# Nanobody substitutions against a DUF3598 domain-containing protein

The target, a DUF3598 domain-containing protein from Synechococcales (possibly just one domain): MTQAFSASSVRADWSPSPEPKQWQQLRQSLLPGDSWRFVDATSTDQLEAGEYIRRPRTVGDSVELDAGLILKKADQPEWSVRVVPMRAVCPEDRLERKDANGGWTPYPGRAVTAVRVRWICSL

The starting nanobody, numbered sequentially along the chain like the target: QVQLQESGGGLVQPGGSLRLSCAASGTDDIPLDLGWYRQAPGKERELVASIDYAGDADYAESVEGRFTISRDNVKNTLYLQMNSLKPEDTAMYYCRDYEYRSWGQGTQVTVSS

Predicted complex (target, then binder):
């Protein structure tokens, strides 16, 4: 079976894995509203984290969206939730987030960021 | 508001090592995105390394393989392990919390024989 290849620096066929059942329950109980799409989950000895997005909307060459984060520090019993407005800057394969003053702050990239941005920009 | 305090700088010979720390206070929330920057005299502040809350890191080409960024989410502390130091690494090093656009006061690293 031959896989299709994208000519870009980011493979367009990457997408998130299916949402694990445990994370579905946390999303339903903790994140506000509906329309959250699972992106990734991370577990380390210091942190449990679930990452979601919702309501992608094209604005010029960018996609604006909400990031939903479900977080638990290892030394605490409670989950915390953050909803962060973000934008994917599609020509540059980078993310920005809205800071506390309402301005867009560039997020320095990491290796996986470009792949996630290309996926967001294809929605 | 997040407050940032760098430490661990000093004078070191070429090939030596230093470990920088940045303590974050002023909030119980986990800082999402943190980074180290540096500024040499007469130059612009440049990104050295960044790390997100999950521990995923990225590095400037000039330091990759020599520097390691890490964080302790229990202590809310950011670290930069600097190995194989070179004279061109001499700079004031700053940590930054991107959510609050906060900077620390800086810690001086001087690599000289």

All structures and binding effects here are computed, not measured, and may be mistaken.

## I30A

What happens when Ile30 in the binder's CDR1 becomes alanine? Predicted binding is much weaker than for the parent, the best design so far. Ile30 lies against the target's Leu71 and Lys73, and its backbone hydrogen-bonds to target Arg82. The mutant cannot be placed reliably, perhaps because a methyl group covers too little of that surface.

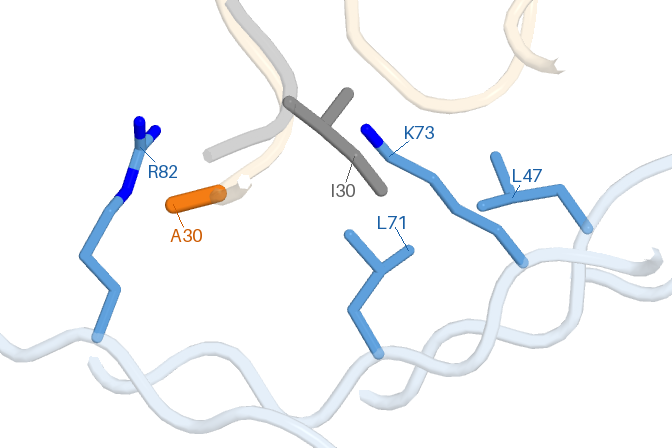
I30A near target Leu71, Lys73 and Arg82, with the old side chain gray, the new one orange and target residues blue. Each close-up shows one of several predicted models, with close polar atoms joined by dashes; the text counts only contacts that most of the models share.

## E99D

Can aspartate replace Glu99 in CDR3? The substitution is predicted to be deleterious. Glu99 forms a salt bridge with target Arg82. Aspartate keeps the charge but is one carbon shorter, so it may struggle to reach; the mutant's binding mode is uncertain.

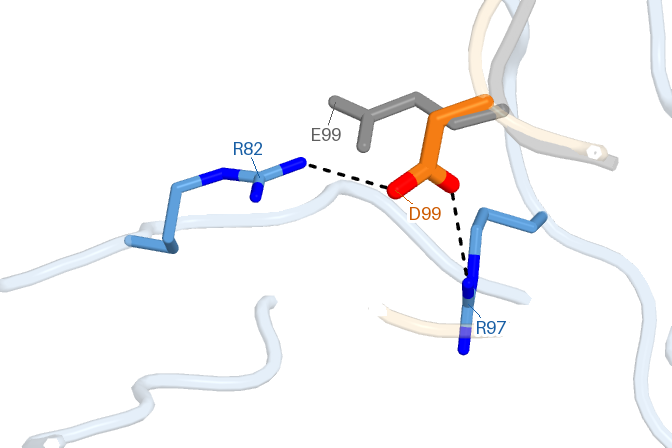
E99D with target Arg82 and Arg97.

## I30F

How does phenylalanine fare at binder position 30? It is predicted to be strongly deleterious, and no dependable complex emerges. With alanine also disfavored, the surface at target Leu71 and Lys73 seems to need a particular shape as well as hydrophobicity.

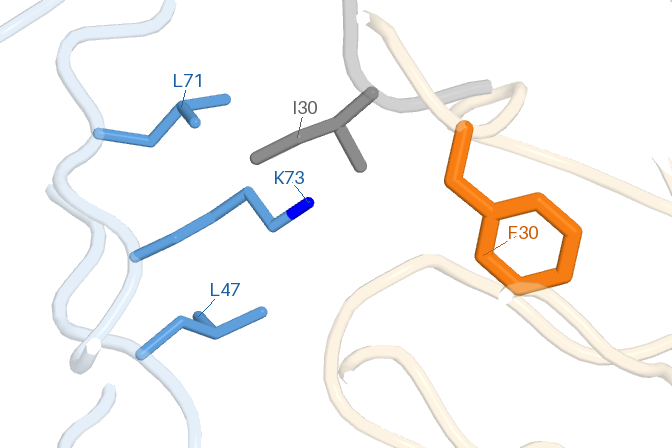
I30F beside target Leu47, Leu71 and Lys73.

## L32G

What if Leu32 in CDR1 becomes glycine? Predicted binding is far weaker. Leu32 nestles against the target's Leu69, Arg82 and Arg97, all on strands. Glycine removes that side chain and may loosen the loop, which could explain why the mutant has no clear placement.

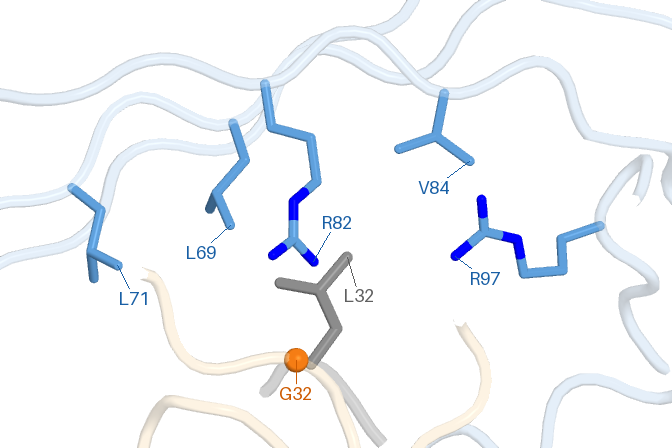
L32G with target Leu69, Arg82 and Arg97.

## D33L and Y98F

What comes of pairing D33L in CDR1 with Y98F in CDR3? Predicted binding is weaker. In the parent, Asp33 makes a salt bridge with target Arg97 and touches target Tyr107, while Tyr98 rests on the target's Thr105 and Pro108. The mutant gives up a charge and a hydroxyl, and its position is unresolved. Either loss could be responsible.

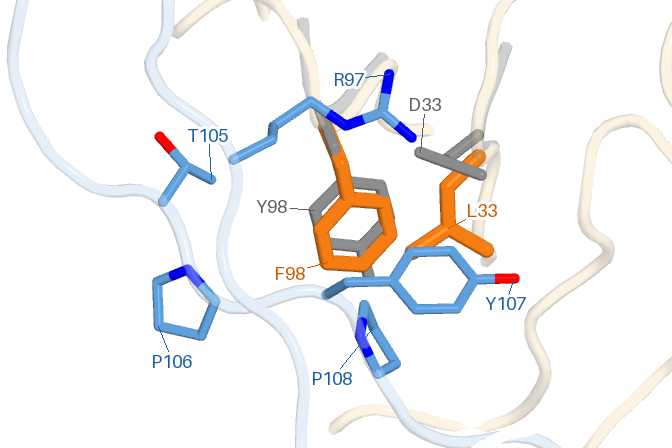
D33L and Y98F, laid onto the parent's pose, with target Arg97, Thr105, Tyr107 and Pro108.

## E99W

Does tryptophan suit binder position 99? This substitution is predicted to be highly deleterious, leaving no trustworthy model of the complex. The bulky, neutral ring cannot reproduce the salt bridge to target Arg82 and may crowd the site.

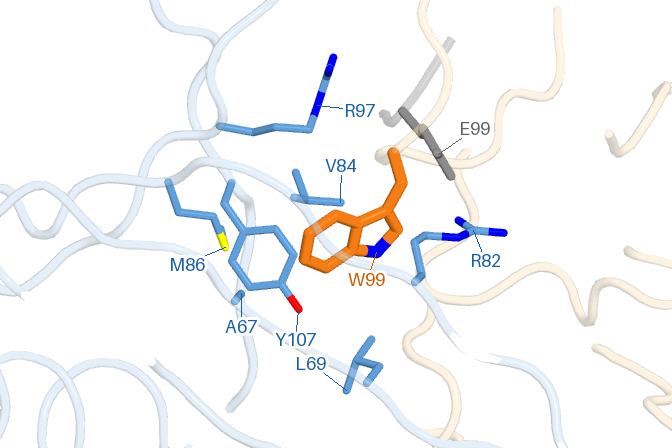
E99W among target Arg82, Val84, Arg97 and Tyr107.

## I30E

What does glutamate do in place of the binder's Ile30? Predicted binding is much weaker, and the arrangement is uncertain. Although target Lys73 and Arg82 are positively charged, an acid apparently cannot replace isoleucine's branched, nonpolar contact with Leu71 and Lys73.

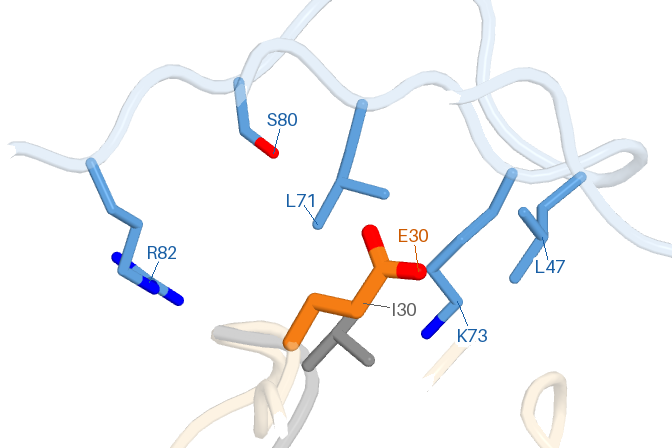
I30E near target Leu71, Lys73 and Arg82.

## E99N

And asparagine at binder position 99? It is predicted to be strongly deleterious, with no settled binding mode. Asparagine resembles aspartate without the charge and fares worse, suggesting that pairing with target Arg82 depends on both charge and reach.

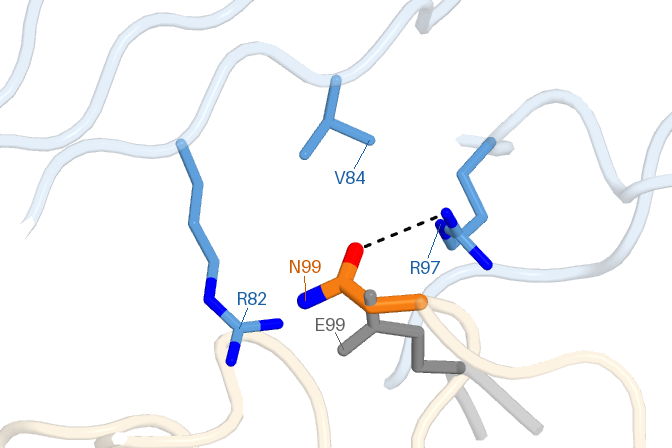
E99N with target Arg82, Val84 and Arg97.

## D29Y

How does tyrosine compare with Asp29 in CDR1? The mutant's predicted binding is weaker. Asp29 sits against target Arg82, where a small acid may be more welcome than a neutral ring, though the complex is too uncertain to confirm this.

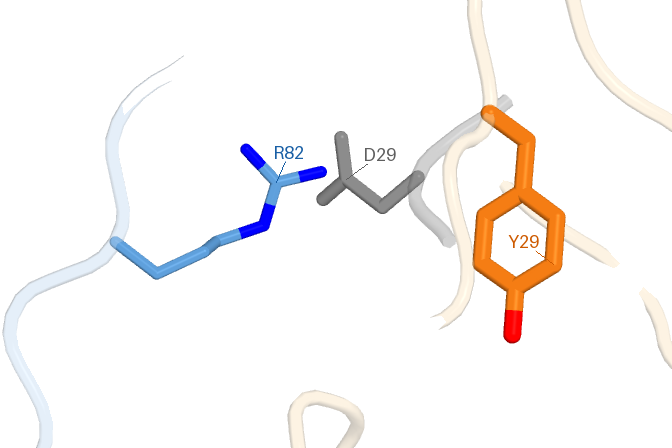
D29Y beside target Arg82.

## A54L and D56Q

What follows from combining A54L and D56Q in CDR2? The pair is predicted to be beneficial, and this mutant becomes the parent. Leu54 touches target Thr42 as alanine did, possibly covering more of it. Gln56 stays against target Arg110 but gives up aspartate's salt bridge, while the binder's Asp29 gains one with target Arg82. Neither substitution is tested alone, so neither can take the credit.

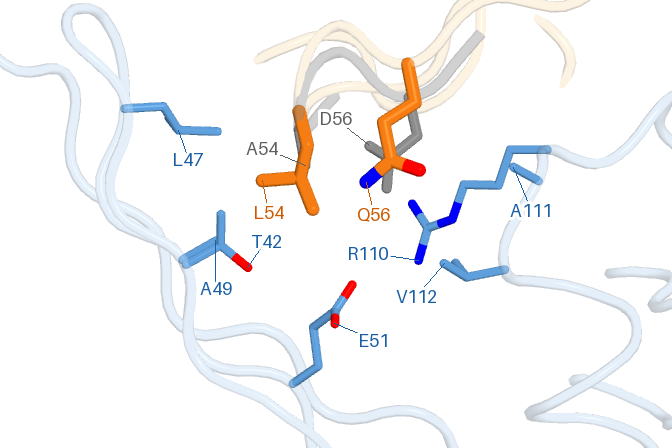
A54L and D56Q with target Thr42, Arg110 and Val112.

## L32K

Can lysine stand in for the binder's Leu32? Predicted binding is far weaker, without a credible placement. Lysine would bring positive charge between target Arg82 and Arg97. Together with the glycine mutant, this points to a need for nonpolar bulk beside target Leu69.

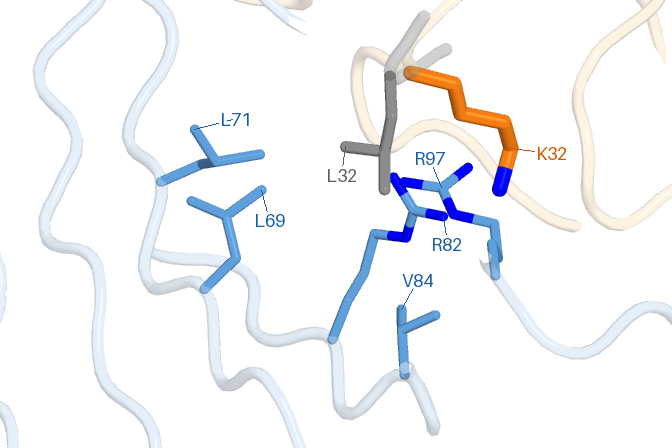
L32K among target Leu69, Arg82 and Arg97.

## Y53G and Y98D

What happens with Y53G in CDR2 and Y98D in CDR3 together? They are predicted to be severely deleterious. The parent's Tyr53 covers target Leu47, Leu69 and Leu71 and hydrogen-bonds to target Glu51, while its Tyr98 meets target Tyr107 and Pro108. Removing both rings probably strips away much of the packing, but the complex is poorly defined and their shares cannot be separated.

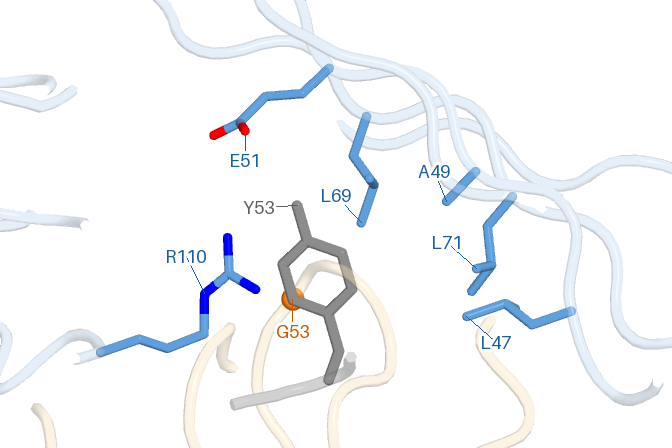
Y53G with target Leu47, Glu51, Leu69 and Leu71.

## S50D

What if Ser50 in CDR2 becomes aspartate? Predicted binding is much stronger, and the mutant is the new parent. Both residues touch target Pro108, so the visible changes lie nearby. The binder's Asp33 now reaches Pro108 too, and its Asp52 trades a salt bridge with target Arg110 for packing and a hydrogen bond with target Tyr107. Binder Gln56 also leaves Arg110. The binder may sit better on the target's Tyr107–Pro108 loop, though these contacts hardly explain so large a gain.

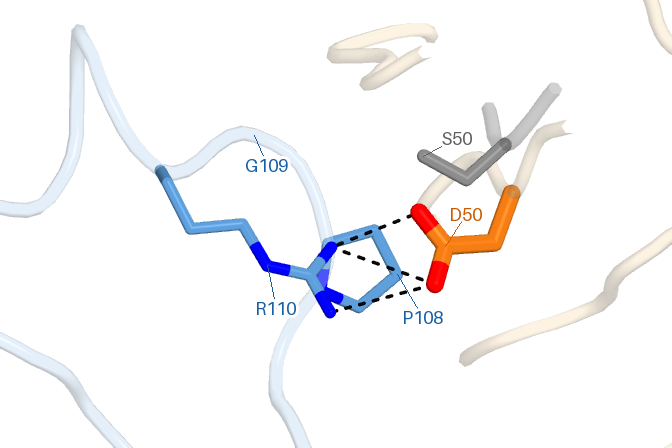
S50D near target Pro108, Gly109 and Arg110.

## D52K

How does lysine fare in place of Asp52 in CDR2? It is predicted to be highly deleterious. Asp52 hydrogen-bonds to target Tyr107 and lies against Tyr107 and Pro108. The mutant has no reliable binding mode; a long, positive side chain may fit poorly on this arginine-flanked loop.

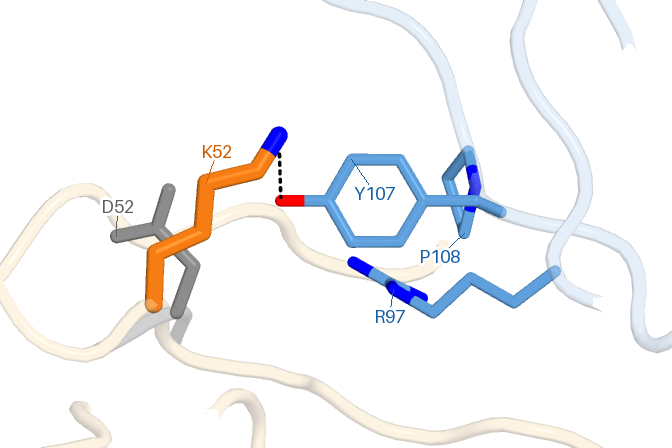
D52K with target Arg97, Tyr107 and Pro108.

## R101E

What does swapping Arg101 in CDR3 for glutamate do? Predicted binding is weaker. The salt bridge to target Asp99 gives way to a close approach of like charges. Glu101 gains a hydrogen bond to target Thr105, and other contacts shift, but these apparently do not offset the charge reversal.

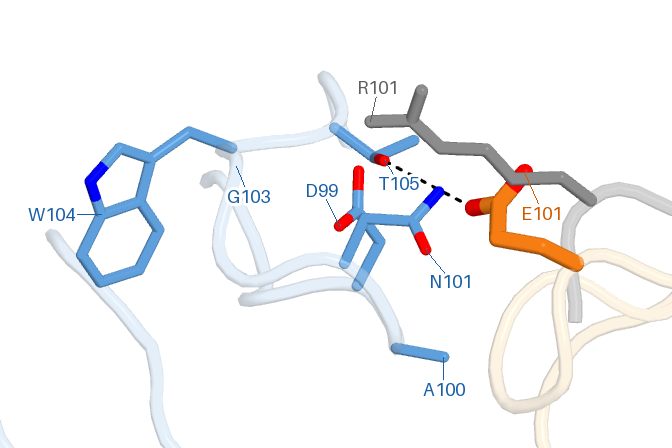
R101E beside target Asp99, Asn101 and Thr105.

## D52G

What about glycine at binder position 52? The substitution is predicted to be beneficial and is carried forward. Gly52 only grazes target Pro108, and the hydrogen bond to target Tyr107 disappears, as does the salt bridge from binder Asp58 to target Arg110. In exchange, binder Gln56 settles onto target Pro108 and Gly109, and binder Arg101 reaches target Asn101. Given the lysine result, free space here may matter more than aspartate's contacts. Glycine could also relieve repulsion from the binder's Asp50.

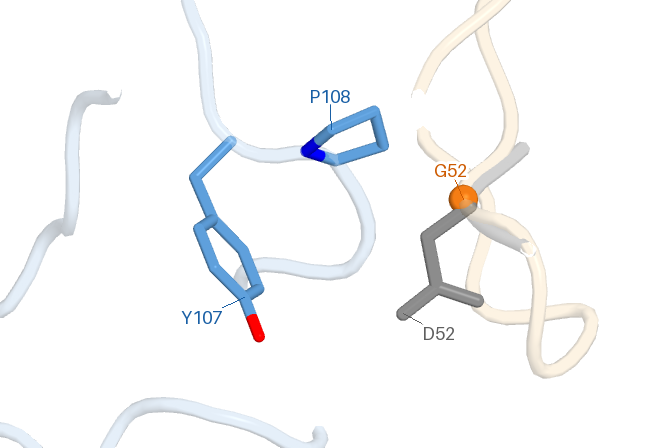
D52G with target Tyr107 and Pro108.

## D28Q

Does it matter if Asp28 in CDR1 becomes glutamine? The change is predicted to be about neutral, so the parent stays. Asp28 only brushes target Lys73, and Gln28 makes no consistent contact, as befits a position at the rim. Binder Tyr100 regains contact with target Ala100, to no evident advantage.

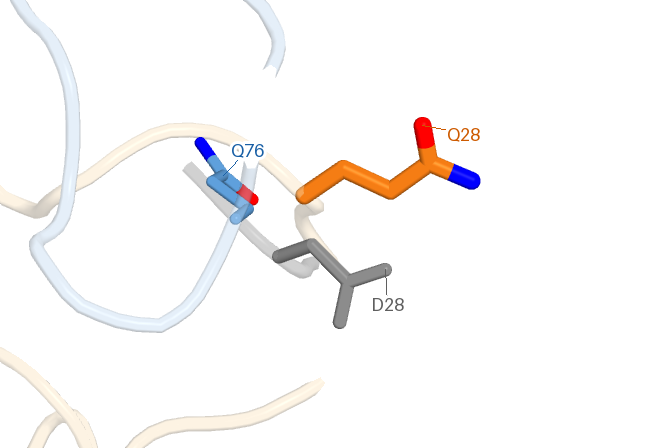
D28Q with target Gln76.

## D50S and R101E

What results from restoring serine at binder position 50 alongside R101E? Predicted binding is much weaker. Ser50 still touches target Pro108, but Glu101 again puts like charge beside target Asp99. The binder's Leu32 and Asp33 also lose hold of target Arg97, salt bridge included, despite new hydrogen bonds to target Lys73. Serine and glutamate were each the poorer choice at these positions in earlier comparisons, so both probably contribute.

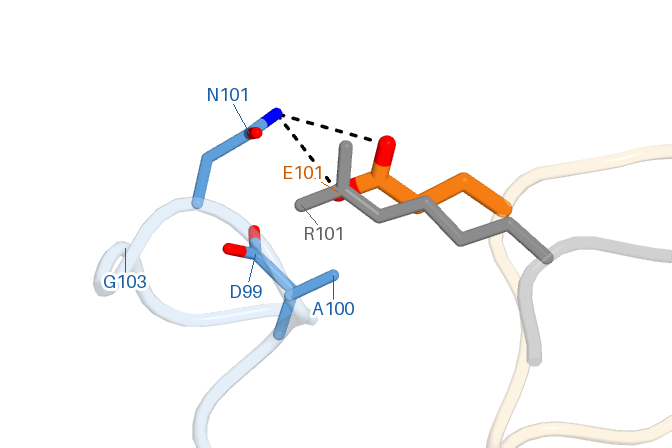
R101E near target Asp99, Ala100 and Asn101.

## What this target wants from a binder

The best design carries S50D, D52G, A54L and D56Q. Its interface is modelled with confidence, and its predicted binding is far stronger than the starting nanobody's.

Its sequence: QVQLQESGGGLVQPGGSLRLSCAASGTDDIPLDLGWYRQAPGKERELVADIGYLGQADYAESVEGRFTISRDNVKNTLYLQMNSLKPEDTAMYYCRDYEYRSWGQGTQVTVSS

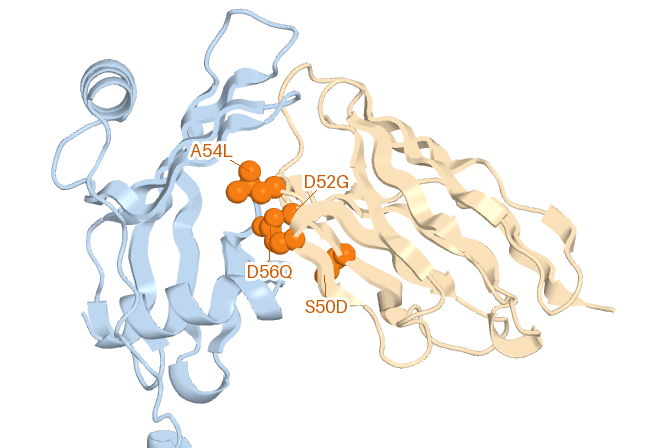
The final complex, with the target pale blue, the binder pale orange and side chains that differ from the start as orange spheres.

On the target's strands, the predictions favor branched, nonpolar side chains from CDR1: Ile30 against target Leu47 and Lys73, and Leu32 against target Leu69, Arg82 and Arg97. The binder's Tyr53 covers the leucine patch and hydrogen-bonds to target Glu51, and its Tyr98 lies on target Thr105 and Pro106. Both rings look worth keeping, though they are only changed in paired substitutions.

The predictions also favor complementary charges: binder Glu99, at full length, and Asp29 by target Arg82, and binder Arg101 opposite target Asp99. Binder Asp33 pairs with target Arg97 but is never tested alone. Around target Pro108, the preference is for aspartate at binder position 50 and glycine at 52. The binder's Leu54 and Gln56 are favored as a pair, and its position 28 tolerates glutamine.

The predictions weigh against a tiny, aromatic or acidic residue at binder position 30, glycine at 32, lysine at 32 or 52, tyrosine at 29, a shorter or uncharged residue at 99, and an acid at 101. Not every salt bridge needs saving: predicted binding improves even as those to target Arg110 are lost.